Biochemist: A tyrosine on a helix of our target, the bacterial ECF RNA polymerase sigma factor SigE, sits where the nanobody's CDR loops converge. Both chains are numbered sequentially.

The target is: MSTFLQASIDPAIVSRARRGDMKAHELVYKAYAKPVYNLAIRILRDPHQAEEVMQDTFIEVIRKIGSYRGDAPVGAWIRRIAVNKALMVLRSAWHRLATPLEAEHLRPADDHIAMGDGLRAVECAELERQLAQLSPVTGAVIWLYDVEGYTHKEIGTMMGKTASFSKSQLSRGHEKLRRMMADAGEVETCMQVSNSY

The starting nanobody is: EVQLLESGGGEVQPGGSLRLSCAASGFTISDSRMSWYRQAPGKQREWVSTINPLGLTSTAESVKGRFTISRDNAKNTLYLQMSSLRAEDTAVYYCAKLDEEAPSSFSPDNLYWGQGTLVTVKP

A model of the two together, with the target as the first chain:
């Protein structure tokens, strides 16, 4: 289960925050700041950008929680805000680096990057390093699907792409990770809590 | 067409073990998030365990250490190995597949369900 959905907050605190109670907002921040930061650092791979996304997320939460209707758990609502902000930063950095053609050439060559012959033992920290070897877009799709539990349709929409794009990115990323995981039968334990759905 | 057929339920004594199976057709289970849920009489359906395409698993705290989700990709079959069974584990157990075209990932209405298999733990 996503840490956003595992985080528990009294509905009365949410109601107080919706009315502008700043002590209630402090409690919402305390409940979700770490999940927001952890999501942002996994997508952006930059502590500074992750802190900015965290701050901007809670600014938006304060501004918009009055219009939160309860269609989803509040953790899922906050998570969507954080994901959208992190993906905006990811797209912006991508745009600054290159023209679309140049950015395409700078993406890791999925078919050319050989993780495939490495039979190595993998721990949690090594899995995180291996995930970092994937392109930022592929890594984001993996995290959003496998850890946060979004559907391919949701991911496609949030990234301004299609469900098919999300499926393709996941499939390629999983193939690379499976090669690495052939050495690391322990990786399942490290991510078990984050995949609760 | 997605079809999920559970089996392996039955009556068992406290402390006993059972293995549930879910035969899947119409899709490849290794490409999907697959889950077990359960529903005790008079209760809402609750999540038990999930396995993702990468093979990573997560399990509800109430059954952690006693229940293990697994799959056999060659047989396109999902399993739930249950051990140290208790009376409170009595429920109908459901196999579930996430509808990847659903607009939301957290609603039970966005899952494909099997028909369920009854597990009864008797004193």

How do they fit together?

Structural biologist: Every structure and outcome here is computed, and none is confirmed by experiment. That tyrosine, target Tyr145, meets binder Arg33 in CDR1, Pro53 in CDR2 and Glu100 in CDR3. CDR2 also covers target Asp146, His174 and Leu177, while CDR3 runs along target Thr151 to Glu154.

Biochemist: What happens with L56Y and F106I together?

Structural biologist: Predicted binding is weaker, so the starting design remains the current lead. There, binder Leu56 in CDR2 grazes target Met191, and Phe106 in CDR3 rests against target Ala72, Pro73 and Ala76. The mutant cannot be placed reliably, so its contacts are unknown and neither mutation can be singled out.

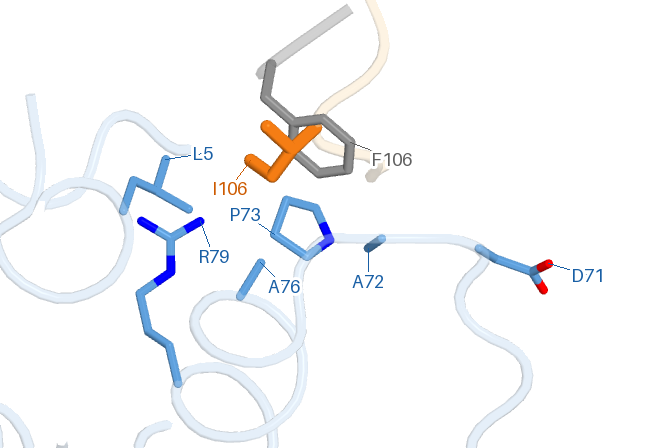
F106I near target Ala72, Pro73 and Ala76, with the old side chain gray, the new one orange and target residues blue. Each close-up shows one of several predicted models, with close polar atoms joined by dashes; the description keeps to bonds found in a majority of the models.

Biochemist: And E100D, in CDR3?

Structural biologist: Predicted binding is essentially unchanged, and the mutation is not kept. Like glutamate, the shorter aspartate hydrogen-bonds to target Tyr145 and lies against it and His152. The binder shifts, losing its Arg33 contacts with Tyr145 and its Asn52 bond to target Asp146, but either acid seems to serve.

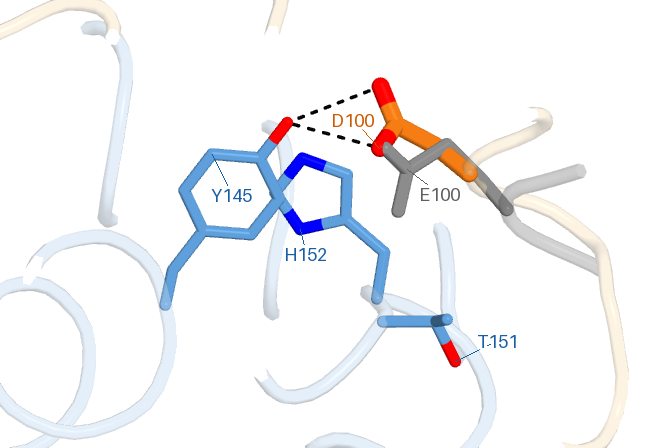
E100D beside target Tyr145, Thr151 and His152.

Biochemist: What about S104N with S105A?

Structural biologist: Computed binding stays about level, so the current lead stands. Binder residue 104 only brushes target Thr151 and Glu154, as serine or asparagine. Its CDR3 neighbour Ser105 hydrogen-bonds to Glu154 through side chain and backbone, and Ala105 gives up those bonds in a shifted pose, at no evident net cost.

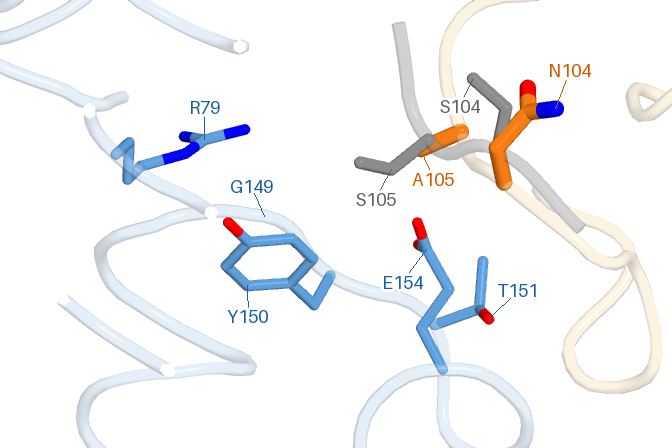
S104N and S105A near target Tyr150, Thr151 and Glu154.

Biochemist: What does I29F do in CDR1?

Structural biologist: This mutant is predicted to bind far more tightly and becomes the current lead. Neither side chain has a lasting contact with the target. The pose adjusts, bringing binder Leu54 against target Arg178 and taking binder Pro53 off Tyr145. That hardly explains so large a gain; the aromatic ring may fit better within the nanobody and support the loop.

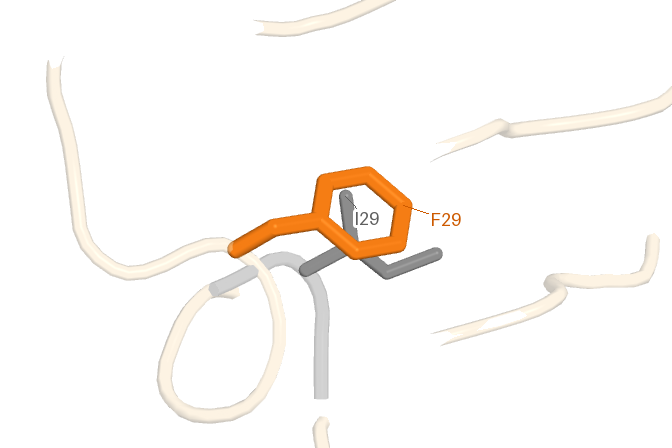
I29F, with no target residue close enough to draw.

Biochemist: How do S35K and S107L fare on that background?

Structural biologist: Computed binding goes down, and both are dropped. The original serines stand clear of the target, whereas binder Lys35 skims target Ser196 and binder Leu107 skims target Asp71 and Tyr197. CDR1 gains contacts with target Ser171 and Arg178, but binder Asn52 loses its bond to Asp146 and binder Leu54 leaves Arg178. Either larger side chain could be nudging the nanobody aside.

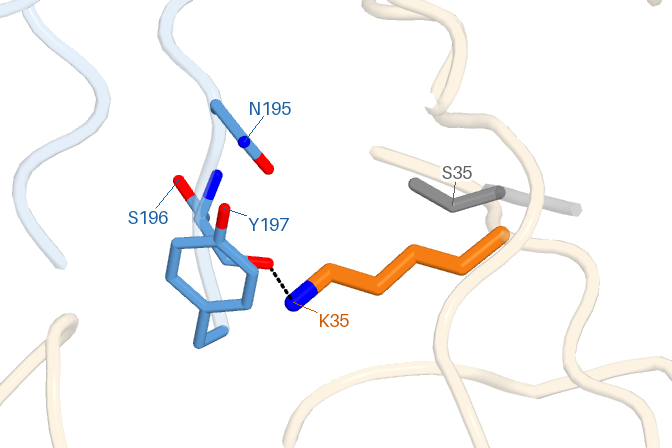
S35K near target Asn195, Ser196 and Tyr197.

Biochemist: Suppose S104N is paired with F106L.

Structural biologist: Predicted binding is stronger, and both join Phe29 in the current lead. Binder Asn104 makes only glancing contact with target Glu154. Binder Phe106, at this stage lying against target Leu5, Ala72, Ala76 and Arg79, gives way to a leucine that retains just Leu5. The contacts don't explain the gain. S104N was part of a neutral pair earlier, which hints at the leucine, but no mutant isolates it.

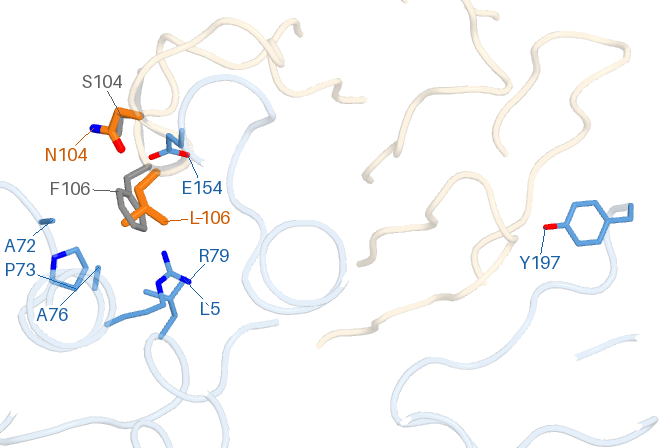
F106L and S104N with target Leu5, Ala72, Ala76, Arg79 and Glu154.

Biochemist: What comes of N52S plus L98P?

Structural biologist: There is no real change in predicted binding, and neither is adopted. In CDR2, serine hydrogen-bonds to target Asp146 as asparagine does, so a small polar donor may suffice. In CDR3, Leu98 leans on target Thr151, while proline merely grazes Tyr145. New CDR1 contacts with target Ser171 and Arg178 might offset that loss.

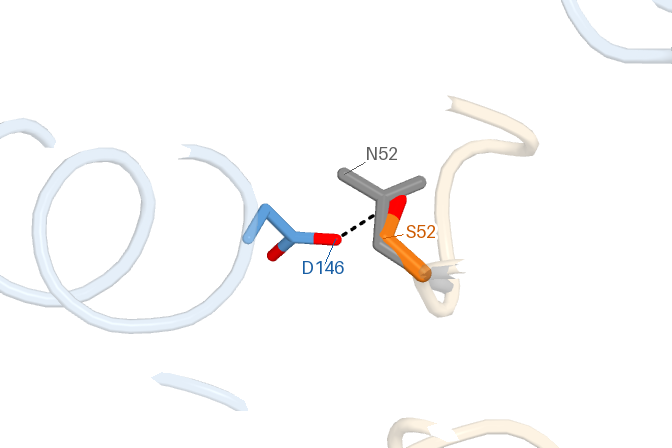
N52S beside target Asp146, with the old binder laid onto the new pose.

Biochemist: And N110S by itself?

Structural biologist: Computed binding holds steady, so the current lead keeps Asn110. Neither residue at this CDR3 position engages the target, which fits a neutral exchange of small polar side chains.

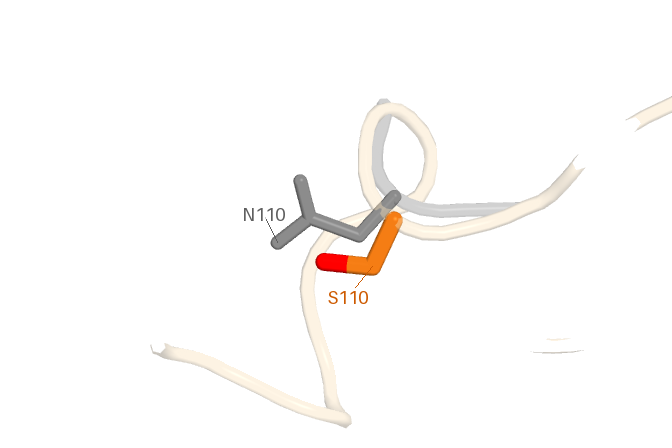
N110S, with no target residue within drawing range.

Biochemist: G55A adds a methyl group to CDR2. What follows?

Structural biologist: The mutant is predicted to bind worse, and glycine stays. Binder Gly55 has no stable target contact, while alanine lightly touches target Glu188 and Met191. The nanobody moves, and its Asp31 gains a salt bridge to target Arg178, but its Asn52 bond to Asp146 and its Leu54 packing against Arg178 disappear. Glycine probably permits a turn or close approach that a side chain hinders.

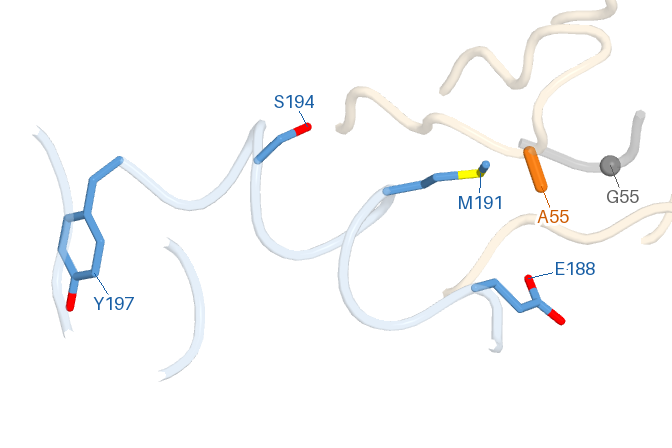
G55A near target Glu188, Met191 and Ser194.

Biochemist: What about I51T with L54H, in the same loop?

Structural biologist: Predicted binding is sharply reduced, and the pair is discarded. Binder residue 51 stays off the target either way. Binder Leu54 nestles against target His174, Leu177 and Arg178, whereas histidine settles against Leu170, Ser171 and His174. The salt bridge from binder Glu101 to target Lys167 also breaks. A polar ring plausibly suits this patch less than leucine, though Thr51 could also unsettle the loop.

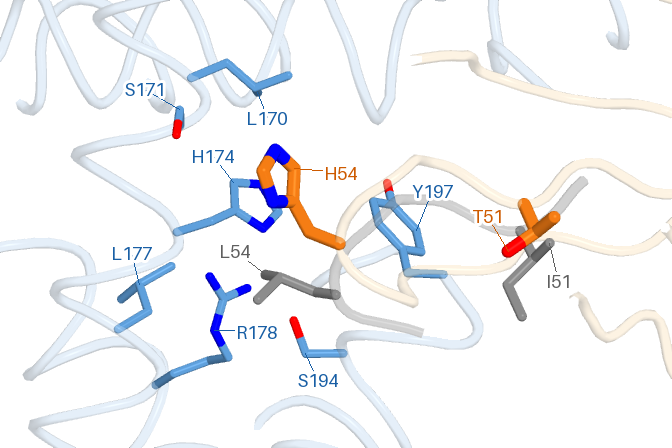
L54H and I51T with target Leu170, Ser171, His174, Leu177 and Arg178.

Biochemist: And L54Q combined with D99N?

Structural biologist: This one is predicted to bind far more weakly, leaving the current lead in place. It replaces the well-packed binder Leu54 along with CDR3's Asp99, which scarcely reaches target Thr151. No trustworthy pose emerges. Both mutants with a polar residue at 54 fall steeply, suggesting a need for hydrophobic packing, although each carries another mutation.

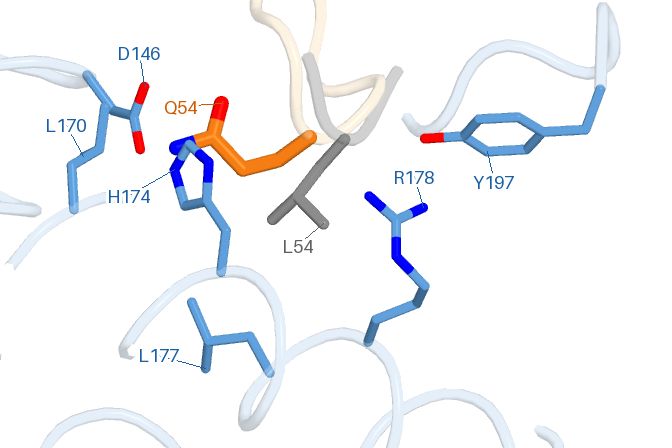
L54Q laid onto the earlier design's pose, near target His174, Leu177 and Arg178.

Biochemist: How does A102Q turn out?

Structural biologist: It lowers computed binding, so alanine is retained. The CDR3 backbone here hydrogen-bonds to target Thr151 with either residue. Elsewhere, CDR1 gains contacts, but binder Trp47 leaves target Met1, and CDR2 loses its bond to Asp146 and its packing against Arg178. The longer side chain may act indirectly, by altering how the loop sits.

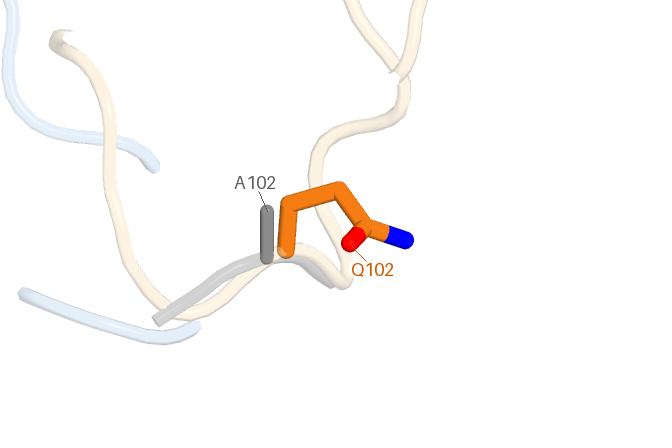
A102Q, with no target residue near enough to be shown.

Biochemist: What does S105A do alone?

Structural biologist: Predicted binding is about the same, and the current lead keeps serine. Alanine lacks the hydroxyl that bonds to target Glu154, but preserves the backbone bond to that residue and the packing against target Tyr150. The hydroxyl therefore looks dispensable.

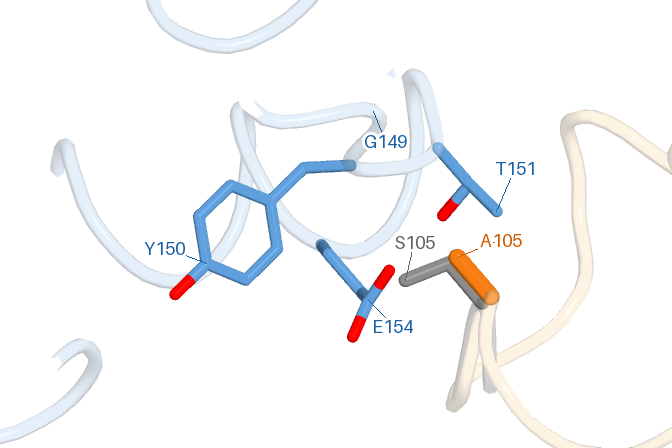
S105A beside target Tyr150, Thr151 and Glu154.

Biochemist: What is the effect of I51L with G55E?

Structural biologist: The pair weakens predicted binding and is set aside. Binder residue 51 still makes no lasting target contact, while Glu55, unlike glycine, lies against target Met191. As with G55A, binder Asp31 pairs with target Arg178, and CDR2 loses its Asp146 bond and Arg178 packing. That resemblance points toward position 55, without clearing I51L.

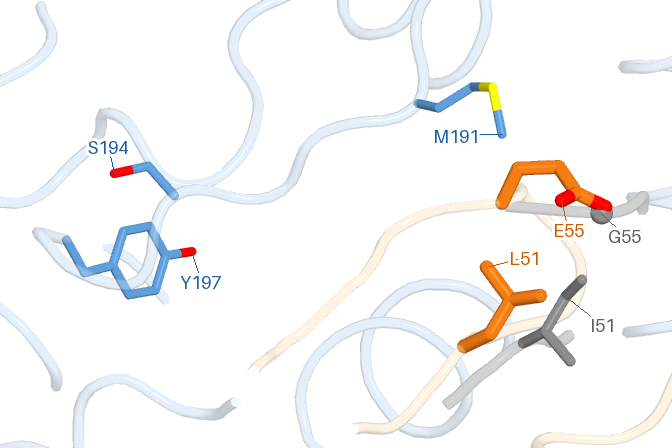
G55E and I51L with target Met191, Ser194 and Tyr197.

Biochemist: And S58G?

Structural biologist: Computed binding hardly moves, so Ser58 remains. This CDR2 serine hydrogen-bonds to the backbone of target Met1, and glycine loses the contact. A bond to a chain end, which is often mobile, may be worth little.

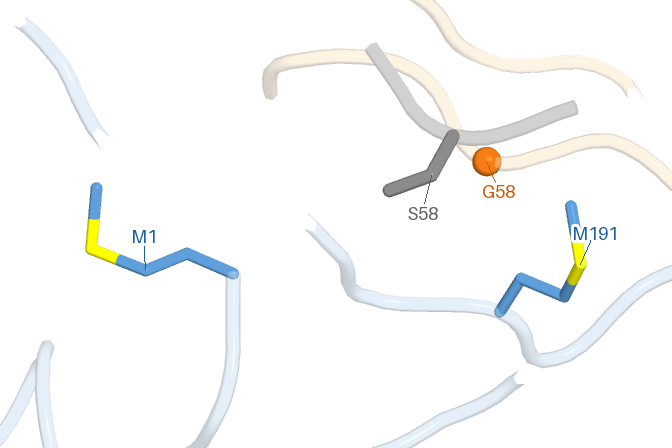
S58G near target Met1 and Met191.

Biochemist: How about S105P?

Structural biologist: Predicted binding is reduced, and proline is not taken up. The binder residue loses its packing against target Tyr150 and its bonds to Glu154, and the shift pulls binder Leu54 off target His174. Proline has no backbone NH and restricts the loop's shape. Since the S104N and S105A pair loses the Glu154 bonds harmlessly, loop distortion seems the likelier cause.

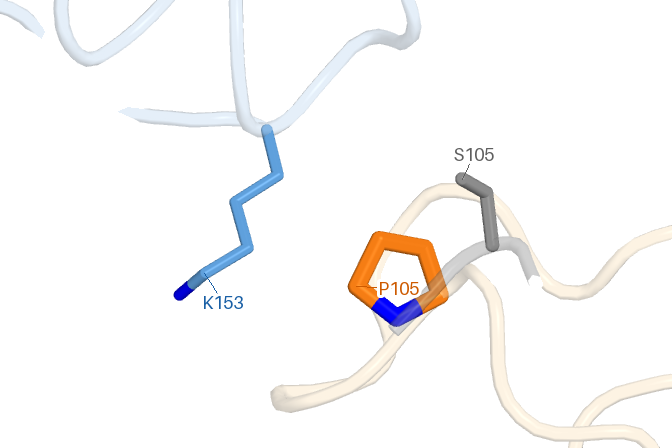
S105P near target Lys153, with the old binder laid onto the new pose.

Biochemist: What happens with N104H?

Structural biologist: Computed binding goes down a long way, so Asn104 stays. Asparagine brushes target Glu154 and histidine brushes Thr151 and Glu154, which explains little. Farther off, binder Leu54 loses target His174 and Leu177, and binder Asn52 switches from the side chain of target Asp146 to its backbone. The bulkier ring may tilt the whole nanobody.

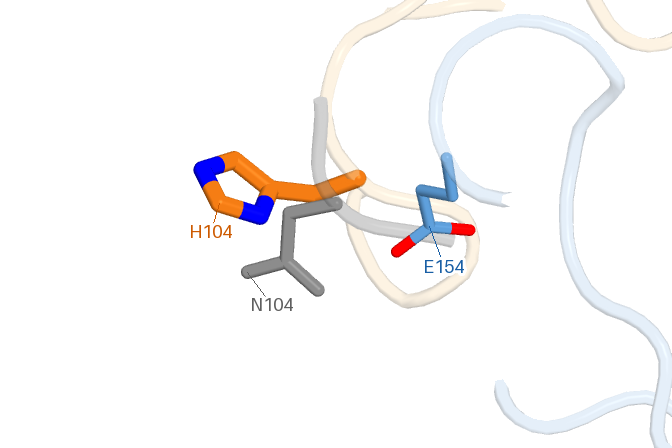
N104H beside target Glu154.

Biochemist: And L111Y, in CDR3?

Structural biologist: Predicted binding is improved, making this mutant the current lead. Neither leucine nor tyrosine holds a contact with the target, so the interface offers no explanation. Tyrosine might brace the base of the loop.

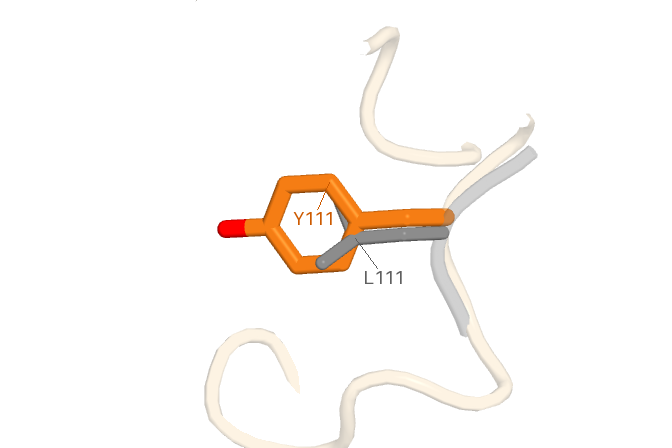
L111Y, with no target residue close enough to appear.

Biochemist: Which design comes out best overall?

Structural biologist: The one carrying I29F, S104N, F106L and L111Y. It is predicted to bind far better than the start, with a confidently modelled interface.

Its sequence is: EVQLLESGGGEVQPGGSLRLSCAASGFTFSDSRMSWYRQAPGKQREWVSTINPLGLTSTAESVKGRFTISRDNAKNTLYLQMSSLRAEDTAVYYCAKLDEEAPNSLSPDNYYWGQGTLVTVKP

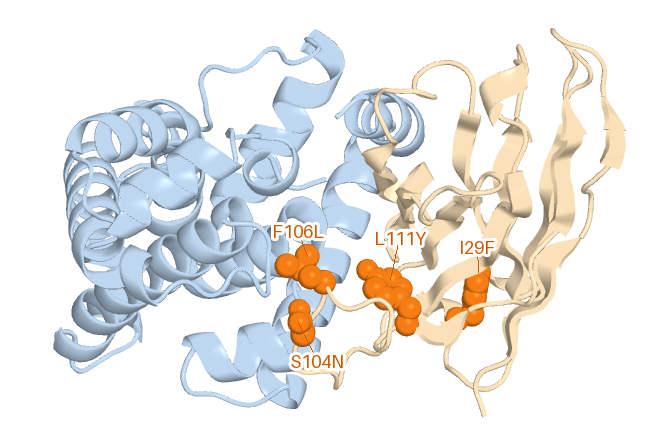
The whole final complex, with the target pale blue, the binder pale orange and side chains that differ from the start as orange spheres.

Biochemist: So what does this target want from a binder?

Structural biologist: The predictions favor a polar centre with hydrophobic packing beside it. An acid at binder 100 meets target Tyr145 and His152, and a small hydrogen-bond donor at binder 52 meets target Asp146. Binder Arg33 bonds to the target backbone and binder Glu101 pairs with target Lys167, though no mutant tests either. Leucine at binder 54 appears to suit target His174, Leu177 and Arg178, with glycine next to it at 55.

They also favor aromatic residues at binder 29 and 111, away from the target and presumably supporting the loops, and Asn104 together with Leu106, which rests on target Leu5. The hydroxyls of binder Ser58 and Ser105 look optional. In the binder, the predictions argue against polar replacements at 54, side chains at 55, glutamine at 102, histidine at 104 and proline at 105, as well as the pairs L56Y with F106I and S35K with S107L. Extra CDR1 contacts bring no predicted gain in mutants where CDR2 slips from its place.